# Shaping a minibinder to a phage integrase domain

The surface this binder covers belongs to a phage integrase N-terminal SAM-like domain-containing protein from Bacillaceae. It spans two helical stretches and their adjoining loops, mixing hydrophobic side chains with serines and positively charged residues. The binder, an 88-residue miniprotein, meets it mainly through helices 4 and 5.

Target sequence: MKDTCYYREAWKRYQQDKKIEGYSSLTLKTYCFQYNLLLRFFGDIDMNEFNTDRLKEYLIRSGDHLKPSSLGHRIRCVKSLFRWSHEEGYTLKNPAAKLKEPKLGKRIPKFLSELEIEH

Starting binder: MTREELENLDGDLFYRRYKELLGEELLKRLEEKVPREEFKELADEAIDELDDQFDELYAIPDYTEEDVKQLLAIIAARMIELKEERER

Folding the sequences together gives this model.
């Protein structure tokens, strides 16, 4: 059970752990919005089925027309979940570890292909 | 609910048309903590802080009532926090 789990269950455990860690209700509500978006994109899949390429595709397609700060927030939420999942042993690796936030600016181009691993 | 309606949310619009979109517990806390006459001021302040969340919602091509309910809950939660901060 602890070695693998599906996305819905992982999110439930993440929320419980973060609430104990003192995350505010507001922070968890904003993260829940990100969770629901990812759930709609992938469905309730096994946590080990996430990989970096799939997460990049999600961020590109779901982040079309997002300004840099908004895409950055989404990337931070994704990285927090998968870092936690890896640290807790639910996944064999952290598929979000190498994701980079966009450089902040006034506008993002209409395509977000710049989410490739940089540096 | 349109982006314009939500960005200009006031107590009259909320309680007349949209209060059922908020969960019972959060609605009760909002009613207890935020007086009707302070609603618009607190809503405007909360909304100003939530620009990223608005951008994220309205970038969804087929956003749903459930998506709007989530953002409304975030706004209400922030309004309560702002009121509590003013009282400290």
């Amino acid at each position: 059970m602890k070695d693998t789990c599906y996305y819905r269950e992982a999110w439930k455990r993440y929320q419980q752990d973060k609430k104990i860690e003192g995350y505010s209700s507001l922070t968890l509500k904003t993260y829940c919005f990100q969770y629901n978006l990812l759930l709609r994109f992938f469905g309730d899949i096994d946590m080990n089925e996430f990989n970096t390429d799939r997460l990049k595709e999600y961020l590109i397609r779901s982040g079309d027309h997002l300004k840099p700060s908004s895409l950055g927030h989404r990337i931070r939420c994704v990285k927090s979940l998968f870092r936690w999942s890896h640290e807790e042993g639910y996944t064999l690796k952290n598929p979000a570890a190498k994701l980079k936030e966009p450089k902040l600016g006034k506008r993002i181009p209409k395509f977000l292909s710049e989410l490739e691993i940089e540096h | 609910m349109t982006r314009e309606e939500l960005e200009n949310l006031d107590g009259d619009l909320f309680y007349r048309r949209y209060k059922e979109l908020l969960g019972e517990e959060l609605l009760k806390r909002l009613e207890e903590k935020v007086p009707r006459e302070e609603f618009k001021e607190l809503a405007d302040e909360a909304i100003d802080e939530l620009d990223d969340q608005f951008d994220e919602l309205y970038a969804i091509p087929d956003y749903t009532e459930e998506d709007v309910k989530q953002l409304l809950a975030i706004i209400a939660a922030r309004m309560i926090e702002l009121k509590e901060e003013r009282e400290r």

All structures and binding outcomes here are computed, not measured. Each design adds mutations to the current lead, initially the starting binder, and is compared with it.

## The helix 5 face and the middle of helix 4

Do Leu26Trp and Ala77Glu make a better binder? The binder's Leu26, in helix 3, only grazes the target's Lys29, while Ala77, in helix 5, rests against it. Yes, predicted binding is far better, and this design becomes the current lead. Trp26 packs against Lys29, and Glu77 forms a salt bridge with it, hydrogen-bonds to the target's Ser25 and touches the target's Leu26. Charge pairing and added packing could both contribute.

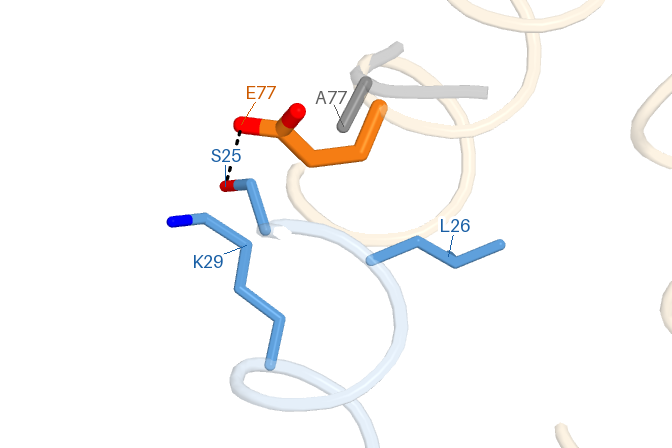
Ala77Glu beside the target's Ser25, Leu26 and Lys29, with the old side chain gray, the new one orange and target residues blue. Here and below, any dashes link polar atoms that lie close in one sampled model; the discussion ignores those that don't recur across predictions.

Which way does binding move with Pro35Ser and Glu56Gln? The binder's Pro35 sits in a loop without lasting target contact. Glu56, in helix 4, hydrogen-bonds to the target's Gln34 and His73 and packs against Leu66. Predicted binding moves upward, and both mutations are kept. Ser35 also stays clear of the target, while Gln56 retains the old contacts and adds a hydrogen bond to the target's Ser70 backbone. An amide can donate hydrogen bonds where a carboxylate cannot, which may explain the gain, although Ser35 could act indirectly.

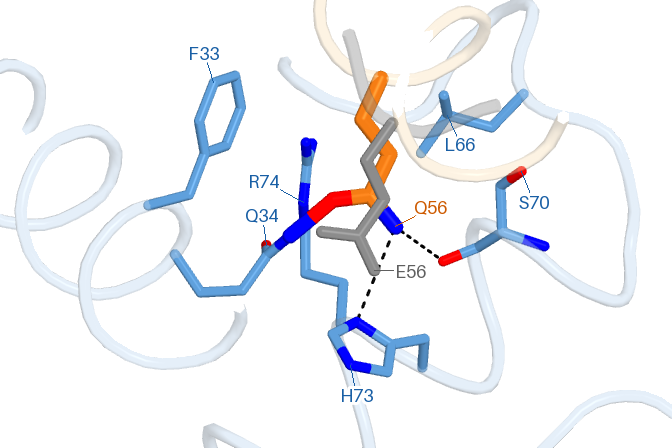
Glu56Gln with the target's Gln34, Leu66, Ser70 and His73.

If we introduce Asp51Tyr and Glu81Pro, does binding go down? In the current lead, Asp51 of helix 4 just brushes the target's Lys67, and Glu81 of helix 5 leans on the target's Leu26. Yes, predicted binding drops sharply. The binder has no reliable modelled placement. Proline may distort helix 5, and tyrosine removes a negative charge near Lys67.

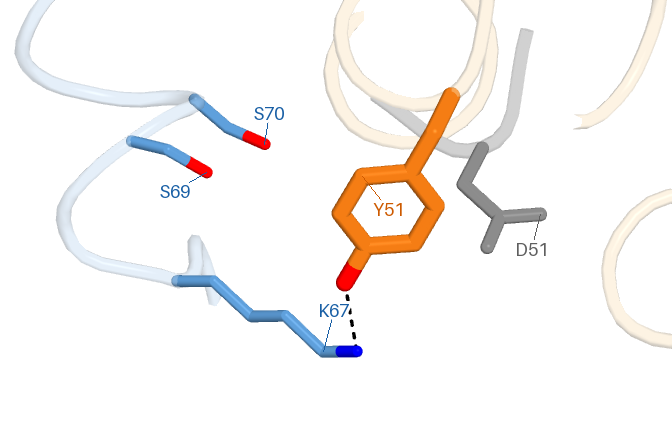
Asp51Tyr near the target's Lys67, Ser69 and Ser70.

Are Gln56Leu and Leu57Trp expected to enhance or reduce affinity? Gln56 hydrogen-bonds to the target's Gln34, His73 and Ser70, and its helix 4 neighbor Leu57 packs against the target's Phe33. They are expected to reduce it greatly, and the binding arrangement becomes uncertain. A leucine side chain cannot make those hydrogen bonds, and tryptophan may be too bulky beside Phe33.

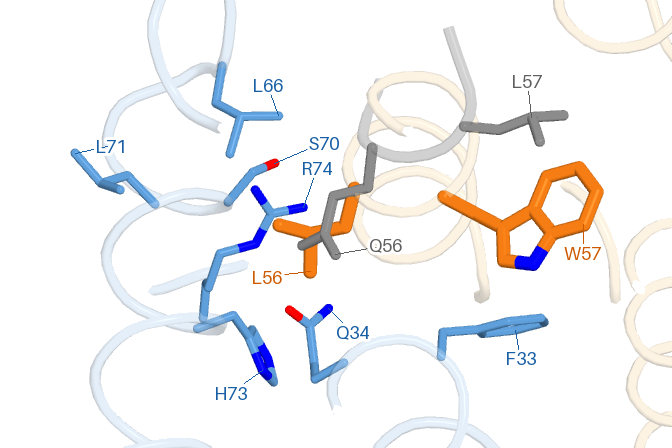
Gln56Leu and Leu57Trp with target residues including Phe33, Gln34, Ser70 and His73.

## Around the target's Arg40 and Lys29

Do Ala59Arg and Asp67Arg strengthen binding? Ala59, in helix 4, touches the target's Leu66, and Asp67, in helix 5, forms a salt bridge with the target's Arg40. No, predicted binding gets much weaker, with no dependable docking position. Arg67 plausibly repels Arg40, while Arg59 may crowd a spot that suits alanine.

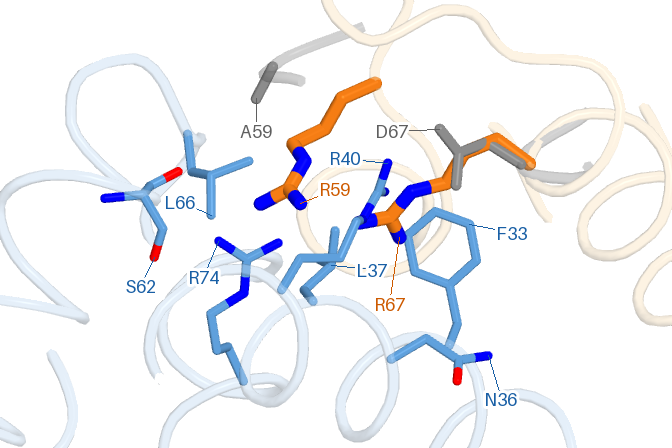
Ala59Arg and Asp67Arg laid onto the earlier design's pose, near the target's Arg40, Leu66 and Arg74.

Is an Asp67Pro version, which replaces the partner of the target's Arg40, a better binder than the current lead? No, it is predicted to be far poorer, and its position on the target is unresolved. Proline cannot form the salt bridge and may also disturb helix 5, so the loss need not come from charge alone.

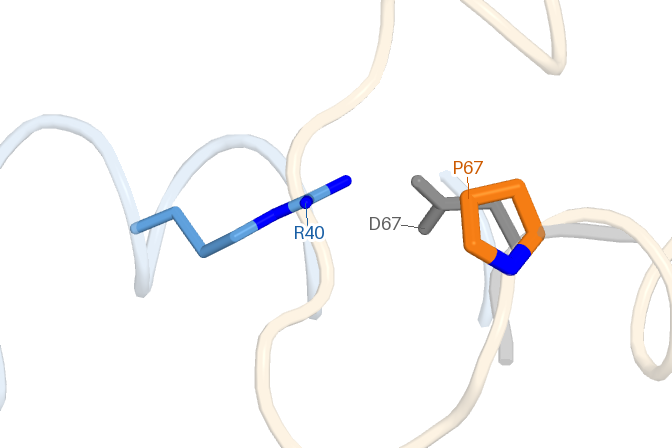
Asp67Pro laid onto the earlier design's pose, beside the target's Arg40.

In which direction does Ala73Asp shift binding? The binder's Ala73, in helix 5, lies against the target's Lys29. Predicted binding improves, making this design the current lead. Asp73 keeps the packing and forms a salt bridge with Lys29, which also pairs with Glu77, while Trp26 loses its contact there. A short acidic side chain seems well placed to meet this lysine.

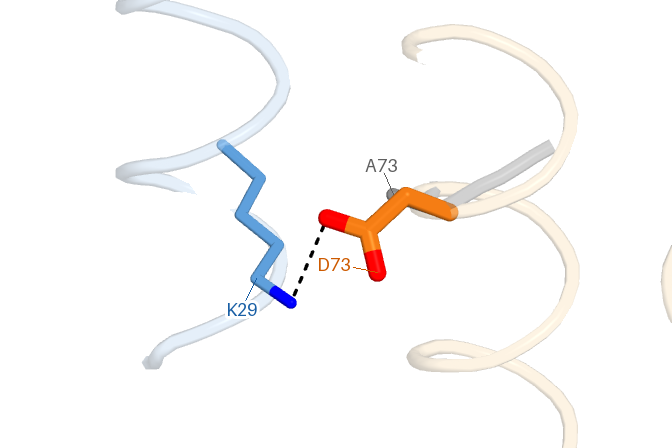
Ala73Asp beside the target's Lys29.

## The target's loop and its Phe33 patch

Does binding fall with Asp55Ser? Asp55, in helix 4, packs against the target's Leu66, Lys67 and Ser70, hydrogen-bonding to Ser70 and the Lys67 backbone. Yes, predicted binding falls steeply, and the model finds no convincing fit. Shorter and uncharged, serine probably cannot serve both hydrogen-bond partners.

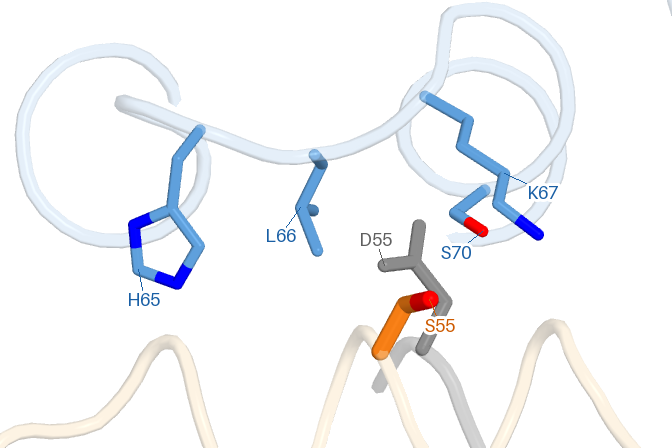
Asp55Ser with the target's His65, Leu66, Lys67 and Ser70.

Should Ile60Val and Glu81Asp raise or lower affinity? Ile60, in the loop between helices 4 and 5, packs against the target's Phe33 and Leu37, and Glu81 touches the target's Leu26. They are expected to lower it substantially. Val60 reaches only Leu37, Asp81 scarcely meets Leu26, and the binder's Ile74 also loses Phe33. Both replacements are shorter, so thinner hydrophobic packing is a likely cause.

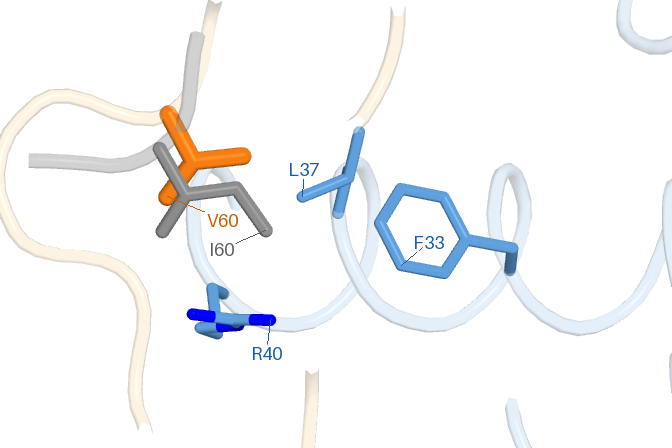
Ile60Val near the target's Phe33, Leu37 and Arg40.

Do Asp55Glu and Glu77Arg tighten binding? Asp55 hydrogen-bonds to the target's Ser70 and Lys67 backbone, while Glu77 engages the target's Ser25, Leu26 and Lys29. No, predicted binding is much weaker, and the complex cannot be modelled with confidence. Glu55 may overshoot its partners despite keeping the charge, and Arg77 brings a positive charge to Lys29. Either could be responsible.

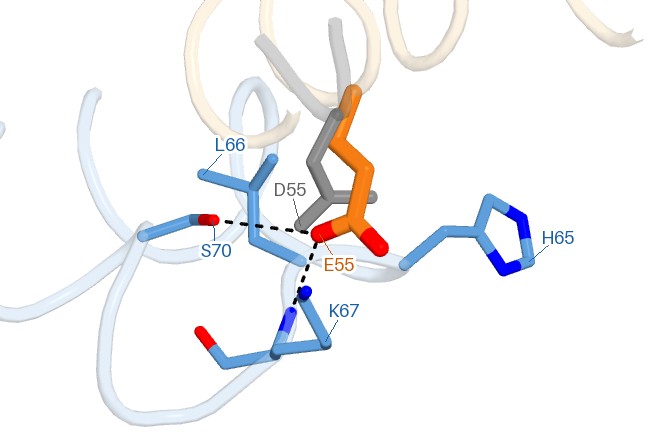
Asp55Glu with the target's Leu66, Lys67 and Ser70.

## Along helix 5 and beside the target's serines

Do Gln70Met and Glu81Leu improve on the current lead? In helix 5, Gln70 packs against the target's Phe33 and hydrogen-bonds to Asn36, while Glu81 rests on the target's Leu26. No, the two designs are predicted to be on par, so the current lead stays. Met70 packs against Cys32 and Phe33, and Leu81 still touches Leu26. Extra packing may offset the lost hydrogen bond.

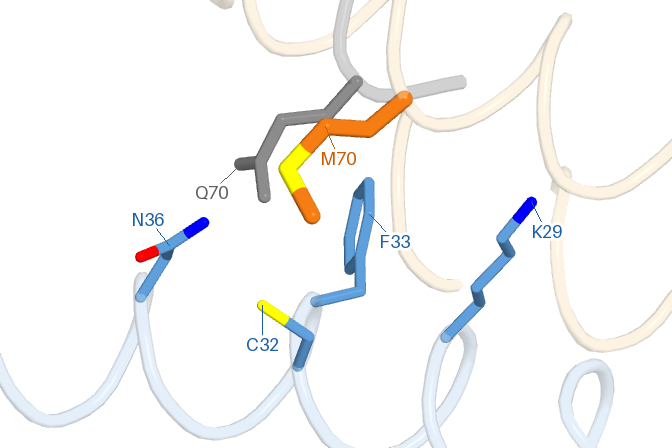
Gln70Met with the target's Cys32, Phe33 and Asn36.

Where do Asp52Ala and Asp73Glu take binding? Asp52, in helix 4, forms a salt bridge with the target's Lys67 and hydrogen-bonds to Ser69 and Ser70. Asp73 pairs with the target's Lys29. Predicted binding goes far downward, leaving no trustworthy placement. Alanine gives up all of those polar side-chain interactions, and the longer Glu73 might fit poorly, though their effects cannot be separated.

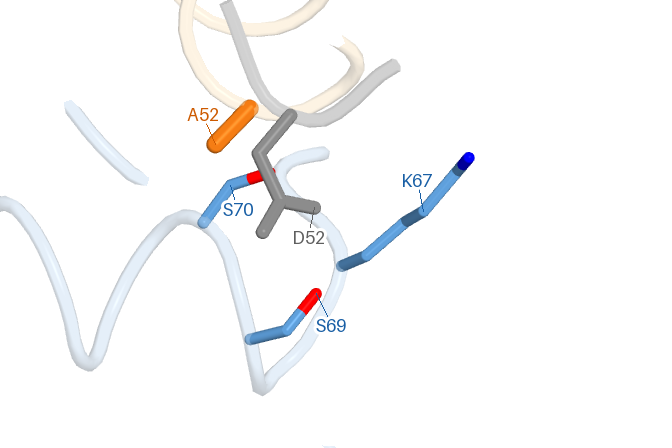
Asp52Ala near the target's Lys67, Ser69 and Ser70.

Does binding go down if Gln70Lys replaces the side chain touching the target's Phe33 and Asn36? Yes, it is predicted to drop. Lys70 still packs against Phe33 but loses the Asn36 hydrogen bond. Met70 lacks that bond too, so the likelier problem is having no new packing in exchange, or adding positive charge to an already basic surface.

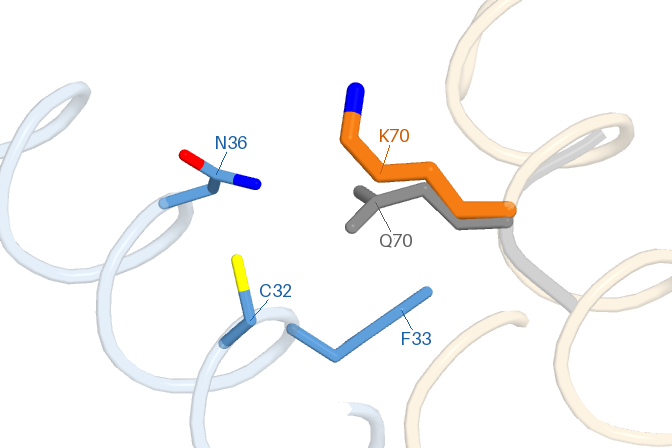
Gln70Lys with the target's Cys32, Phe33 and Asn36.

Is Glu81Met, at the helix 5 contact with the target's Leu26, expected to enhance or reduce affinity? It is expected to do neither, and the current lead stays. Met81 packs against Leu26 much as glutamate does, suggesting that this position needs some reach but no particular charge.

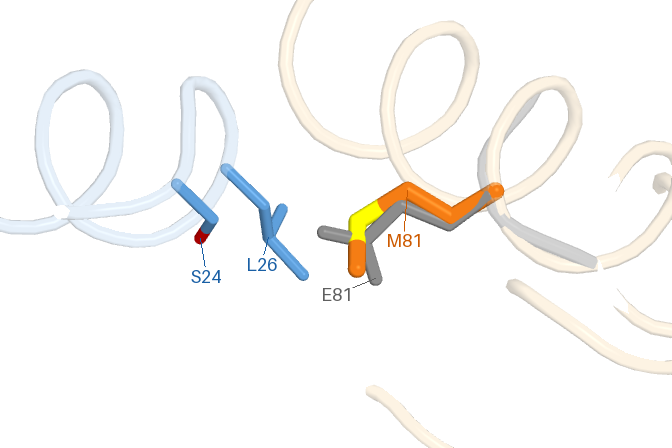
Glu81Met near the target's Ser24 and Leu26.

Does Asp73Tyr strengthen binding? Asp73 both packs against the target's Lys29 and forms a salt bridge with it. No, predicted binding weakens greatly. Tyr73 hardly reaches Lys29, the binder's Gln56 loses contact with the target's Phe33 and Arg74, and Gln70 loses its bond to Asn36. Besides removing the charge, the bulky ring may shift the whole binder.

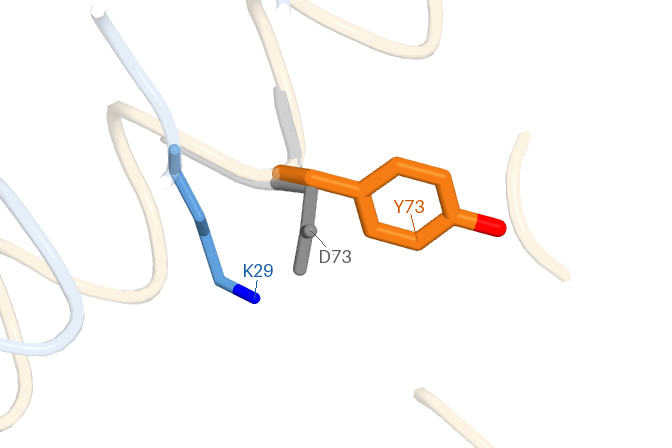
Asp73Tyr beside the target's Lys29.

Is a binder carrying Asp52Glu and Gln70His a better one? Asp52 engages the target's Lys67, Ser69 and Ser70, while Gln70 meets the target's Phe33 and Asn36. No, it is predicted to be poorer. Glu52 keeps only its packing against Ser69. His70 packs against Cys32 and Phe33 and trades Asn36 for a hydrogen bond to the Lys29 backbone. The lost polar contacts at position 52 seem the likelier cause, though neither mutation is tested alone.

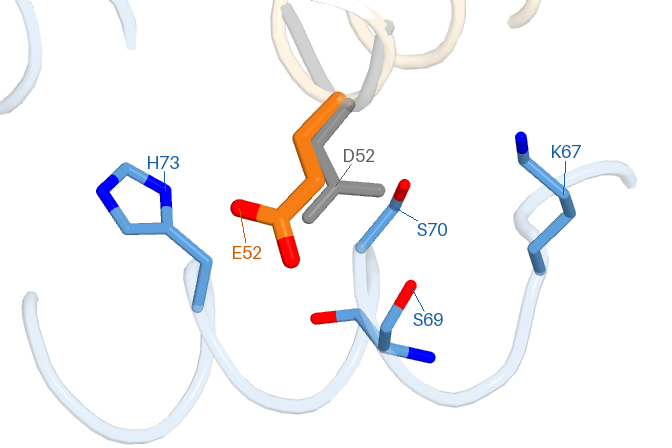
Asp52Glu with the target's Lys67, Ser69, Ser70 and His73.

## The whole interface

The best design carries Leu26Trp, Pro35Ser, Glu56Gln, Ala73Asp and Ala77Glu. It is predicted to bind far better than the starting binder, with a confidently modelled interface.

Final binder: MTREELENLDGDLFYRRYKELLGEEWLKRLEEKVSREEFKELADEAIDELDDQFDQLYAIPDYTEEDVKQLLDIIAERMIELKEERER

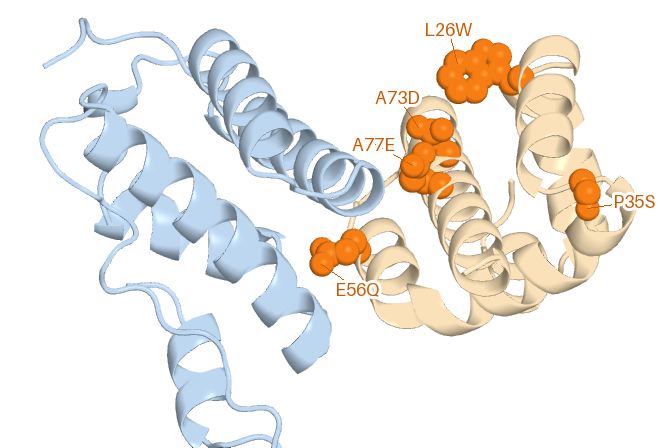
The final complex, with the target pale blue, the binder pale orange and side chains that differ from the start as orange spheres.

The predictions favor acidic binder side chains facing the target's positive charges: Asp73 and Glu77 at Lys29, Asp67 at Arg40, and Asp51 and Asp52 at Lys67. Length appears to matter too, with aspartate favored at 52, 55 and 73. Of these, Asp55 holds the target's Lys67 backbone and Ser70 through hydrogen bonds.

Between these charged sites, the favored design uses Gln56 to hydrogen-bond to the target's Gln34, Arg74 and Ser70 backbone. The binder's Leu57, Ile60, Gln70 and Ile74 cover the target's Phe33, with Ile60 also reaching Leu37. Position 81 accepts glutamate or methionine, and methionine at 70 is tolerated alongside leucine at 81.

The predictions argue against prolines in helix 5, new positive charges at the interface, a bulky ring at 73, and shortening the side chains that reach the target's hydrophobic patches or serines. Several of these cautions rest on paired mutations and are therefore less certain.